The starting design was an 82-residue minibinder that lay against a bacterial tetratricopeptide repeat protein, or possibly one domain of it, mainly through its second and third helices.

Target: MPASWDQNKFDRWQELRKRLKECKRAKEYAQVIEVARTIIDLDKEAPFICIMTPLFYKEIGAAYEKLGDLSEAIRNYQISLNGFKKHRESNETNKPDDWLKDIHSLSKKIERL

Starting binder: SDEELEEDFLIAKQRLKELKKKVKKPGDKEGAESILDWAEEKFKEYESSEDKEEEKEELEEARIFMDFYSDKLEKKLKKEKQ

The binder's helix 2 covered the target's Trp5, Phe10 and Trp13. Helix 3 crossed a hydrophobic patch around the target's Ile49 and Met52 and ran beside its loop from Asn94 to Trp99, with salt bridges at the edges. Nothing here was measured: all structures and binding effects are computational predictions. At each step, a script mutated the best design so far, called the template.

## Step 1: Positions 63 and 67

Variant p.Arg63Ile/p.Asp67Glu had lower predicted affinity than the template. The binder's Arg63 had rested on the target's Lys95 and formed a salt bridge with its Asp98, and the shorter, uncharged isoleucine did neither. Glu67 gained a hydrogen bond to the target's Asn94, apparently too little to compensate.

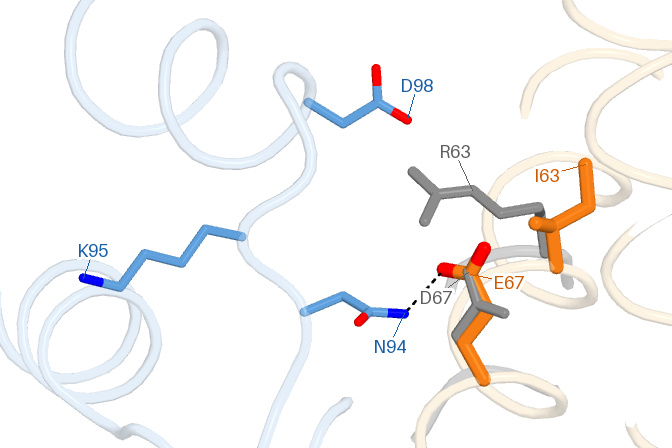
The binder's p.Arg63Ile/p.Asp67Glu beside target Asn94, Lys95 and Asp98, with old side chains in gray, new ones in orange and target residues in blue. In every panel, a dashed line is a polar contact in that particular model; some don't hold up in repeat predictions, and the text doesn't count them.

## Step 2: Positions 58 and 61

p.Glu58Leu/p.Glu61Phe yielded a binder predicted to grip less firmly than the template. These helix 3 glutamates had paired with the target's Lys21 and Arg17, respectively. Phe61 reached further hydrophobic partners, the target's Phe84 and Trp99, but giving up both salt bridges may have cost more.

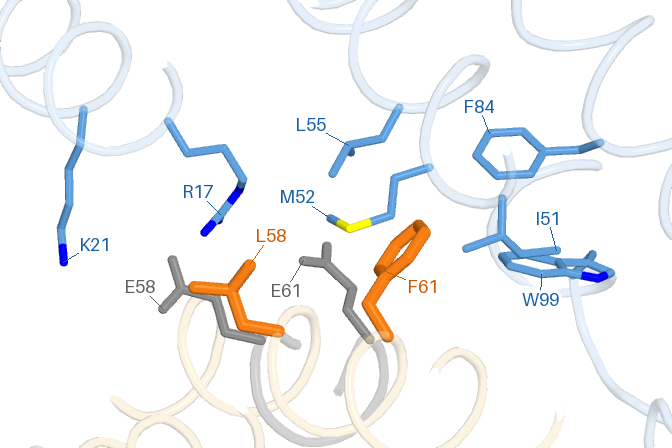
p.Glu58Leu/p.Glu61Phe near target Arg17, Lys21, Met52, Phe84 and Trp99.

## Step 3: Positions 34, 41, 61 and 68

As a set, p.Ser34Ala/p.Glu41Asp/p.Glu61Tyr/p.Phe68Val appeared roughly neutral for predicted binding. Ala34 lost a hydrogen bond to the target's Gln7, and Val68 kept the target's Ile51 but not its Phe48. Tyr61 traded the salt bridge to target Arg17 for contact with Trp99 and a hydrogen bond to Asp102, while the binder's Glu58 picked up that arginine. Gains and losses may have cancelled, and the template stayed.

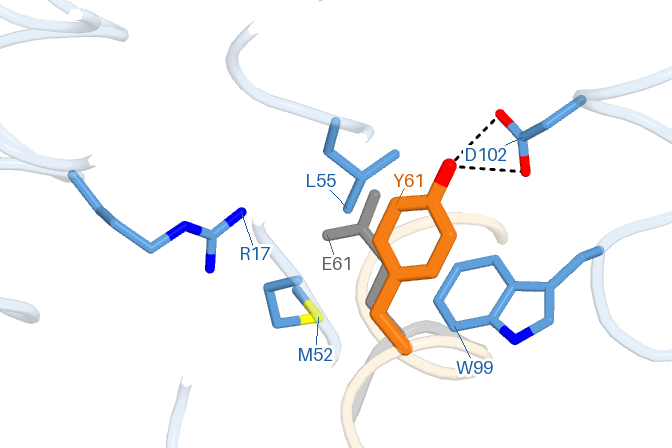
p.Glu61Tyr among target Arg17, Met52, Trp99 and Asp102.

## Step 4: Positions 30, 58, 61 and 69

Predicted affinity fell far below the template's with p.Glu30Pro/p.Glu58Arg/p.Glu61Ser/p.Tyr69Leu. The variant could not be placed reliably on the target, so its contacts are unknown. Proline can disrupt a helix, and Arg58 put a positive charge where the binder had faced the target's Lys21, but both explanations are guesses.

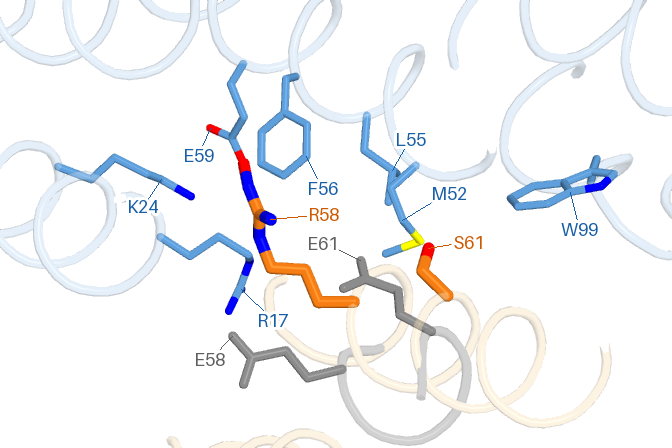
p.Glu58Arg/p.Glu61Ser with target Arg17, Lys24, Met52 and Leu55.

## Step 5: Positions 30 and 57

p.Glu30Met/p.Glu57Asp gave a binder expected to hold about as firmly as the template, which was retained. Met30 lay against the target's Trp5 and Gln7 as glutamate had, suggesting that this contact did not need a charge. Asp57 gained a salt bridge to target Lys101, while the binder's Glu54 lost one to target Lys21.

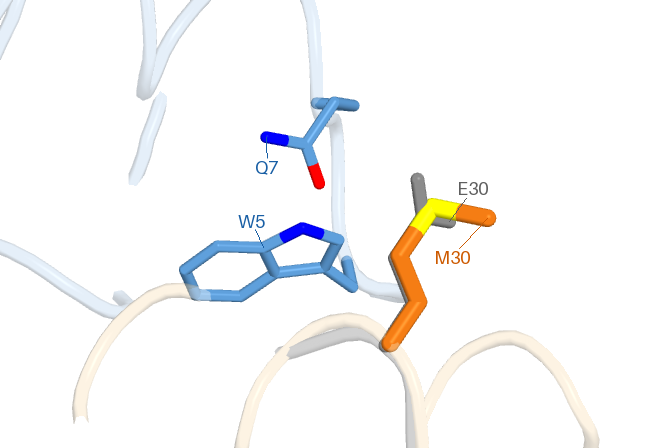
p.Glu30Met beside target Trp5 and Gln7.

## Step 6: Positions 54 and 63

Together, p.Glu54Asp/p.Arg63Gln appeared to disfavor binding in the prediction. The shorter Asp54 no longer reached the target's Lys21. Gln63 still touched the target's Lys95 and hydrogen-bonded to it, but could not form a salt bridge with target Asp98. That pairing had also vanished in step 1, hinting that it mattered.

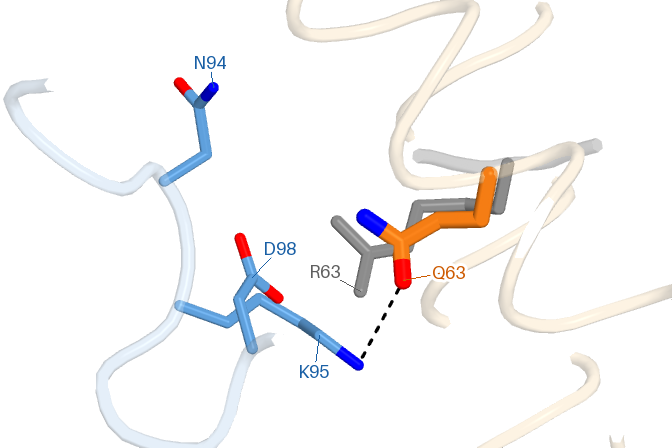
p.Arg63Gln beside target Asn94, Lys95 and Asp98.

## Step 7: Positions 57 and 58

Variant p.Glu57Met/p.Glu58Ile roughly matched the template in predicted affinity and did not replace it. Position 57 had no lasting target contact before or after. Ile58 only grazed the target's Lys21, which lost its salt bridges to binder positions 54 and 58. Those exposed ion pairs therefore seemed dispensable here.

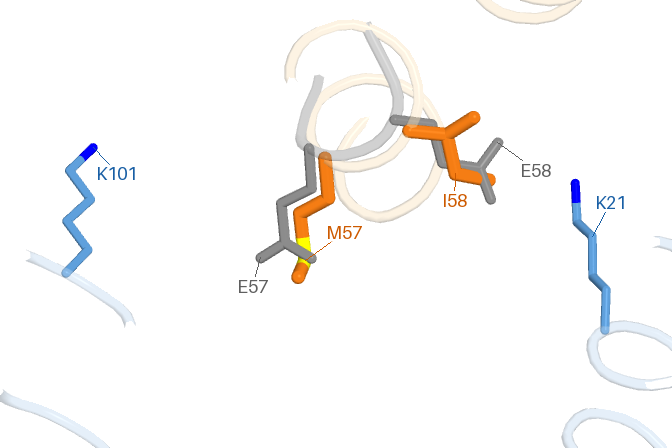
p.Glu57Met/p.Glu58Ile near target Lys21 and Lys101.

## Step 8: Positions 8 and 15

p.Asp8Glu/p.Arg15Lys produced a binder predicted to grip about as well as the template, so the template stood. Both helix 1 mutations conserved charge, yet Glu8 lost the salt bridge to the target's Lys95 and Lys15 lost a faint touch on its Asn94. These peripheral contacts seemed to contribute little.

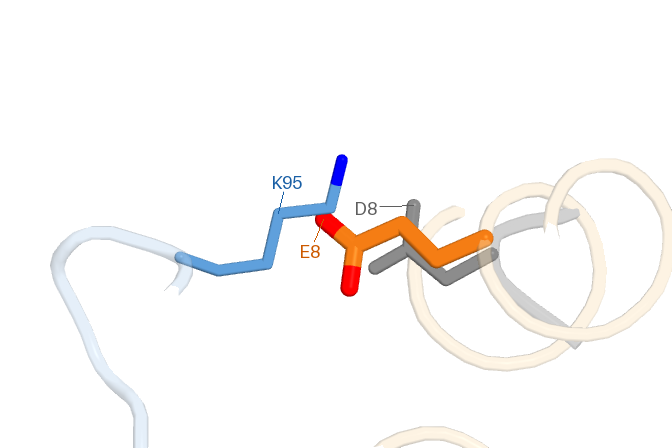
p.Asp8Glu near target Lys95.

## Step 9: Positions 34, 42, 67 and 71

In combination, p.Ser34Thr/p.Lys42Gln/p.Asp67Leu/p.Asp71Asn appeared to disfavor modelled binding strongly. Thr34 kept serine's contacts, and Gln42 removed a positive charge near the target's Lys21. Along the target's polar loop, however, Leu67 only brushed Asn94, and the binder's Asn71 gave up the hydrogen bond to that residue and leaned on Asn91. The binder's Arg63 also slipped off target Lys95, so a loosened hold on this loop was a plausible cause.

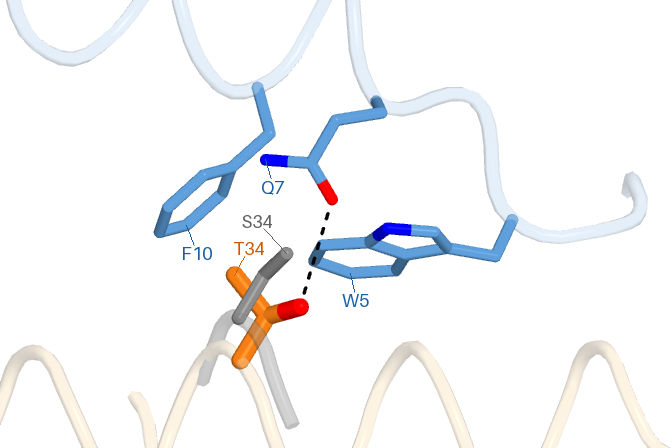
p.Ser34Thr beside target Trp5, Gln7 and Phe10.

## Step 10: Positions 30, 35, 57 and 65

Computed affinity dropped below the template's for p.Glu30Lys/p.Ile35Ala/p.Glu57Ala/p.Phe65Met. Lys30 left the target's Trp5, the small Ala35 scarcely reached its Trp5 and Phe10, and Met65 lost Phe10 too. Ala57 remained outside the interface. Thinner coverage of the target's aromatic patch probably hurt, though no mutation was tested alone.

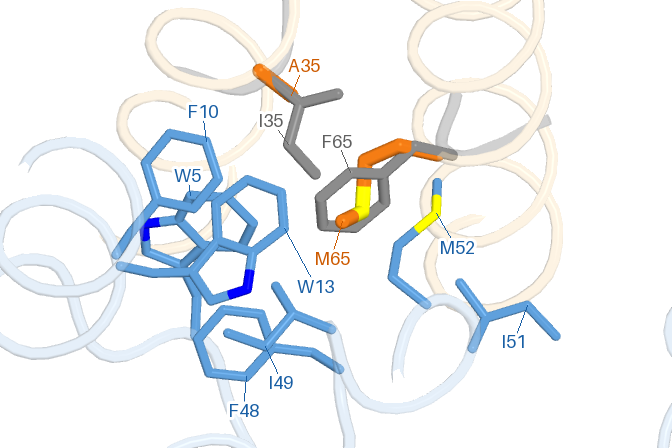
p.Ile35Ala/p.Phe65Met near target Trp5, Phe10, Trp13, Ile49 and Met52.

## Step 11: Positions 30, 38, 71 and 72

p.Glu30Gln/p.Trp38Tyr/p.Asp71Asn/p.Lys72Ile yielded a binder predicted to grip more firmly, and it became the template. Gln30 kept its packing and added a hydrogen bond to the target's Gln7. Tyr38 covered the target's Phe10, Trp13 and Gln14 as tryptophan had, and also hydrogen-bonded to its Arg17. This time Asn71 kept the bond to target Asn94, while Ile72 made no consistent contact. Adding hydrogen bonds while preserving most of the packing may explain the gain.

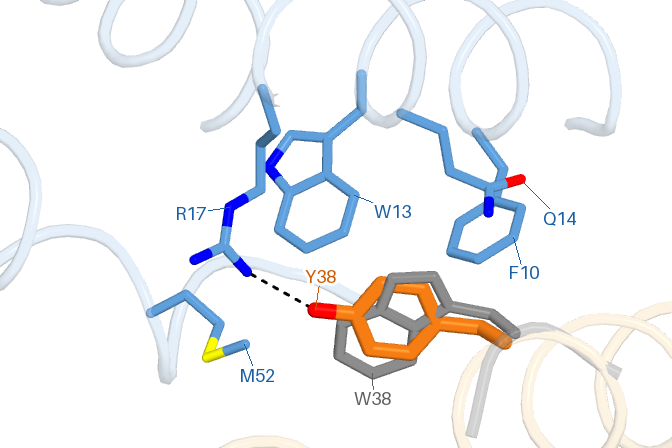
p.Trp38Tyr against target Phe10, Trp13, Gln14 and Arg17.

## Step 12: Positions 31, 38, 64 and 68

As a group, p.Gly31Ile/p.Tyr38Leu/p.Ile64Glu/p.Phe68Thr was predicted to disfavor binding heavily, and the binder shifted on the target. Ile31 met the target's Phe48, but Leu38 exchanged all of tyrosine's partners for target Met52, and Thr68 left target Phe48 and Ile51 for Asn91. Glu64 hydrogen-bonded to the backbone of the target's Trp99, yet brought negative charge close to its Asp98 and Asp102. Repulsion and lost aromatic packing likely both contributed.

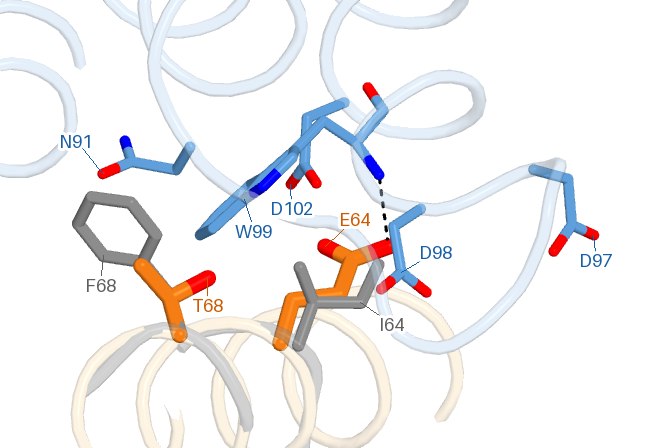
p.Ile64Glu/p.Phe68Thr near target Asn91, Asp98, Trp99 and Asp102, with the old binder overlaid on the new pose.

## Step 13: Positions 36 and 65

Variant p.Leu36Ile/p.Phe65Leu raised predicted affinity above the template's and was carried forward. Position 36 stayed clear of the target. Leu65 kept the target's Ile49 and Met52 but gave up its Phe10 and Trp13. Elsewhere, the binder's Ile35 regained target Phe10, Phe68 reached target Cys50, and Glu54 paired with target Arg25. The smaller leucine may have let its neighbors settle, though Ile36 could share the credit.

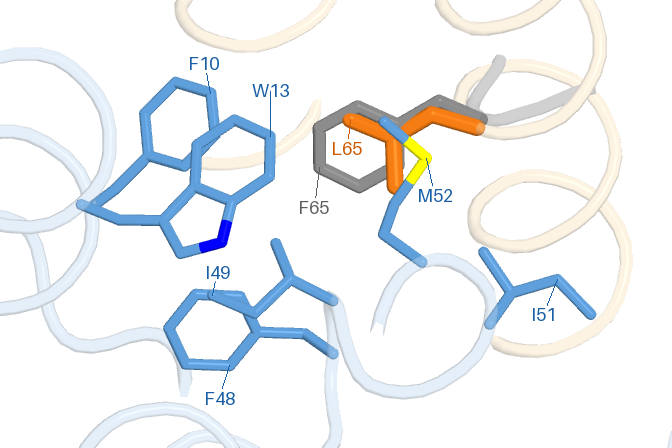
p.Phe65Leu among target Phe10, Trp13, Ile49 and Met52.

## Step 14: Positions 45, 58, 63 and 71

p.Glu45Gly/p.Glu58Ser/p.Arg63Tyr/p.Asn71Gln gave a binder expected to hold far less firmly than the template. Tyr63 lost the salt bridge to target Asp98, and the longer Gln71 lost the hydrogen bond to target Asn94, probably weakening the hold on that loop. Ser58 kept only a hydrogen bond to target Lys21, and Gly45 may have destabilized helix 2.

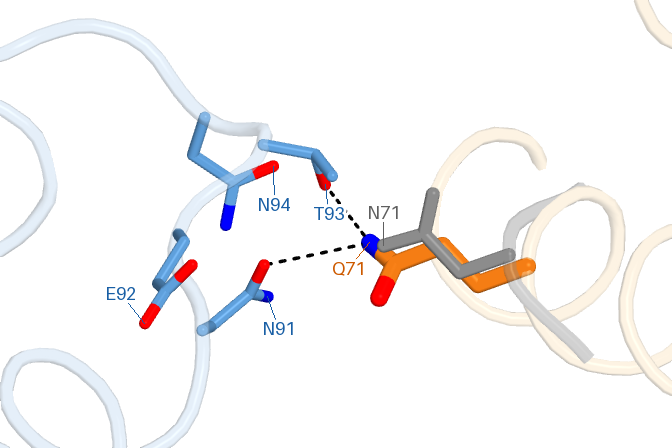
p.Asn71Gln beside target Asn91, Glu92, Thr93 and Asn94.

## Step 15: Positions 58 and 67

As a pair, p.Glu58Trp/p.Asp67Ser appeared to disfavor computed binding sharply. Trp58 lay across the target's Arg17 and Lys21 in place of a salt bridge, and the binder's Tyr38 lost its hydrogen bond to that arginine. Ser67 no longer held the target's Asn94. Since isoleucine had been tolerated at binder position 58, tryptophan's bulk or the lost loop contact seemed likelier causes than the missing ion pair.

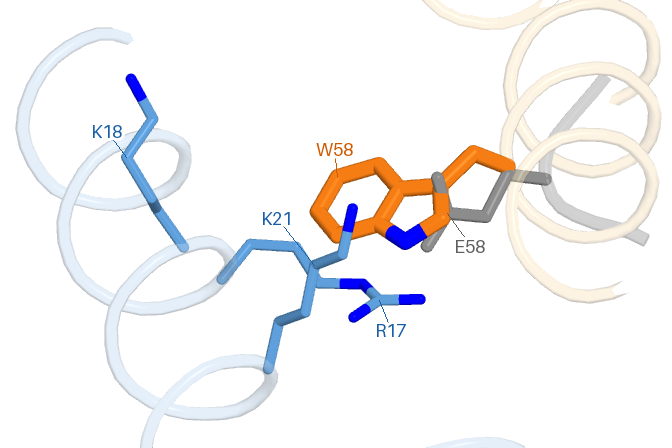
p.Glu58Trp beside target Arg17, Lys18 and Lys21.

## Step 16: Positions 8, 15, 35 and 69

Predicted affinity decreased relative to the template with p.Asp8Asn/p.Arg15Asp/p.Ile35Phe/p.Tyr69Phe. Asn8 still touched the target's Lys95 without a salt bridge, Asp15 made no contact, and Phe69 kept tyrosine's partners. Phe35 extended to the target's Phe48 and Ile49, but the binder's Tyr38 lost its bond to target Arg17 and Glu61 left target Trp99. The larger ring may have nudged other contacts out of place.

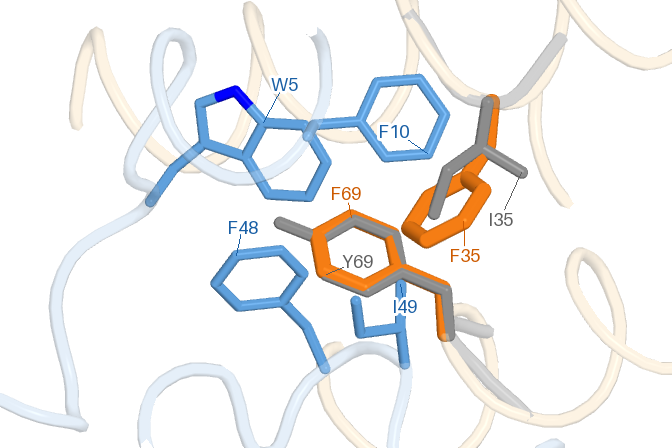
p.Ile35Phe/p.Tyr69Phe against target Trp5, Phe10, Phe48 and Ile49.

## Step 17: Positions 41 and 65

p.Glu41Tyr/p.Leu65Val produced a binder with a weaker predicted grip than the template. Tyr41 lost glutamate's slight touch on the target's Gln14 and found no replacement. Val65 reached the target's Met52 but not its Ile49, suggesting that it was too short for the site. The binder's Tyr38 again lost its bond to target Arg17.

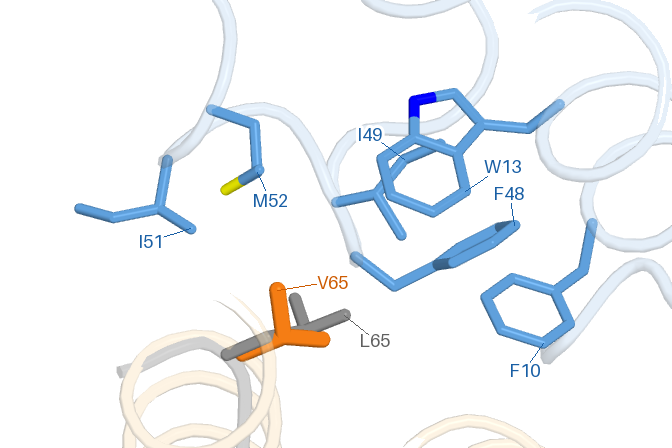
p.Leu65Val near target Phe10, Ile49, Ile51 and Met52.

## Step 18: Positions 27 and 34

Taken together, p.Gly27Tyr/p.Ser34Phe appeared to disfavor binding in the model. Both helix 2 rings found partners: Tyr27 around the target's Trp5 and Pro47, and Phe34 around its Phe10 and Trp13. However, the binder moved, serine's hydrogen bond to target Gln7 disappeared, and Gln30 slid off target Trp5 and Gln7. The added bulk probably displaced the helix.

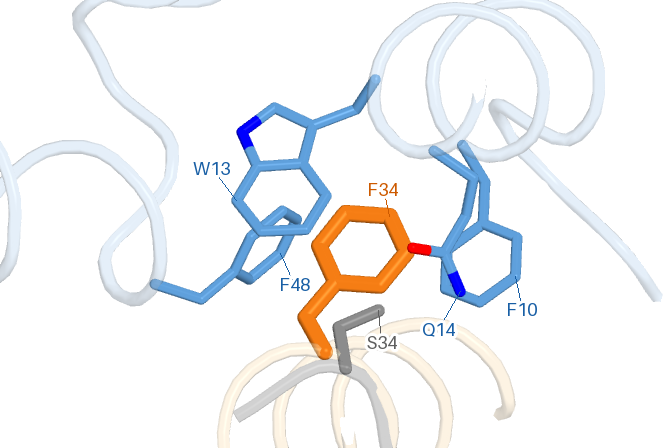
p.Ser34Phe near target Phe10, Trp13, Gln14 and Phe48, with the old binder overlaid on the new pose.

## What this target wants

The best design came from step 13 and carried p.Glu30Gln/p.Leu36Ile/p.Trp38Tyr/p.Phe65Leu/p.Asp71Asn/p.Lys72Ile. It was predicted to bind better than the start, with a confidently modelled interface in which the binder's Ile72 now touched the target's Pro2 and Phe48.

Final binder: SDEELEEDFLIAKQRLKELKKKVKKPGDKQGAESIIDYAEEKFKEYESSEDKEEEKEELEEARILMDFYSNILEKKLKKEKQ

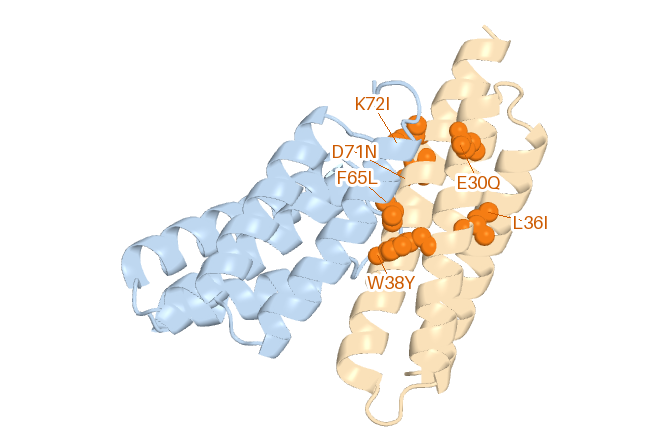
The final complex, with the target in pale blue, the binder in pale orange and side chains that differ from the start as orange spheres.

Because mutations came in groups, preferences at single positions remain inferences. Over the target's hydrophobic patches, the predictions favor fit over bulk: on the binder, a small residue at 34, isoleucine at 35 and 64, and leucine at 65. The best design also kept rings at 68 and 69, although valine was tolerated at 68 in one combination. At the rim, the predictions favor side chains that both pack and hydrogen-bond, with Gln30 facing the target's Gln7 and Tyr38 facing its Arg17.

Along the target's polar loop, they favor the binder's Arg63 opposite Asp98, and its Asp67 and Asn71 beside Asn94. Every variant that altered binder position 63 or 67 fared worse. Salt bridges from binder positions 8, 54, 58 and 61 looked more negotiable, since each was lost in a variant that held its ground.

The predictions argue against large rings at binder positions 27, 34, 35 and 58, shrinking 35 or going below leucine's size at 65, proline or new glycine in helix 2, and an acid at 64 facing the target's aspartates.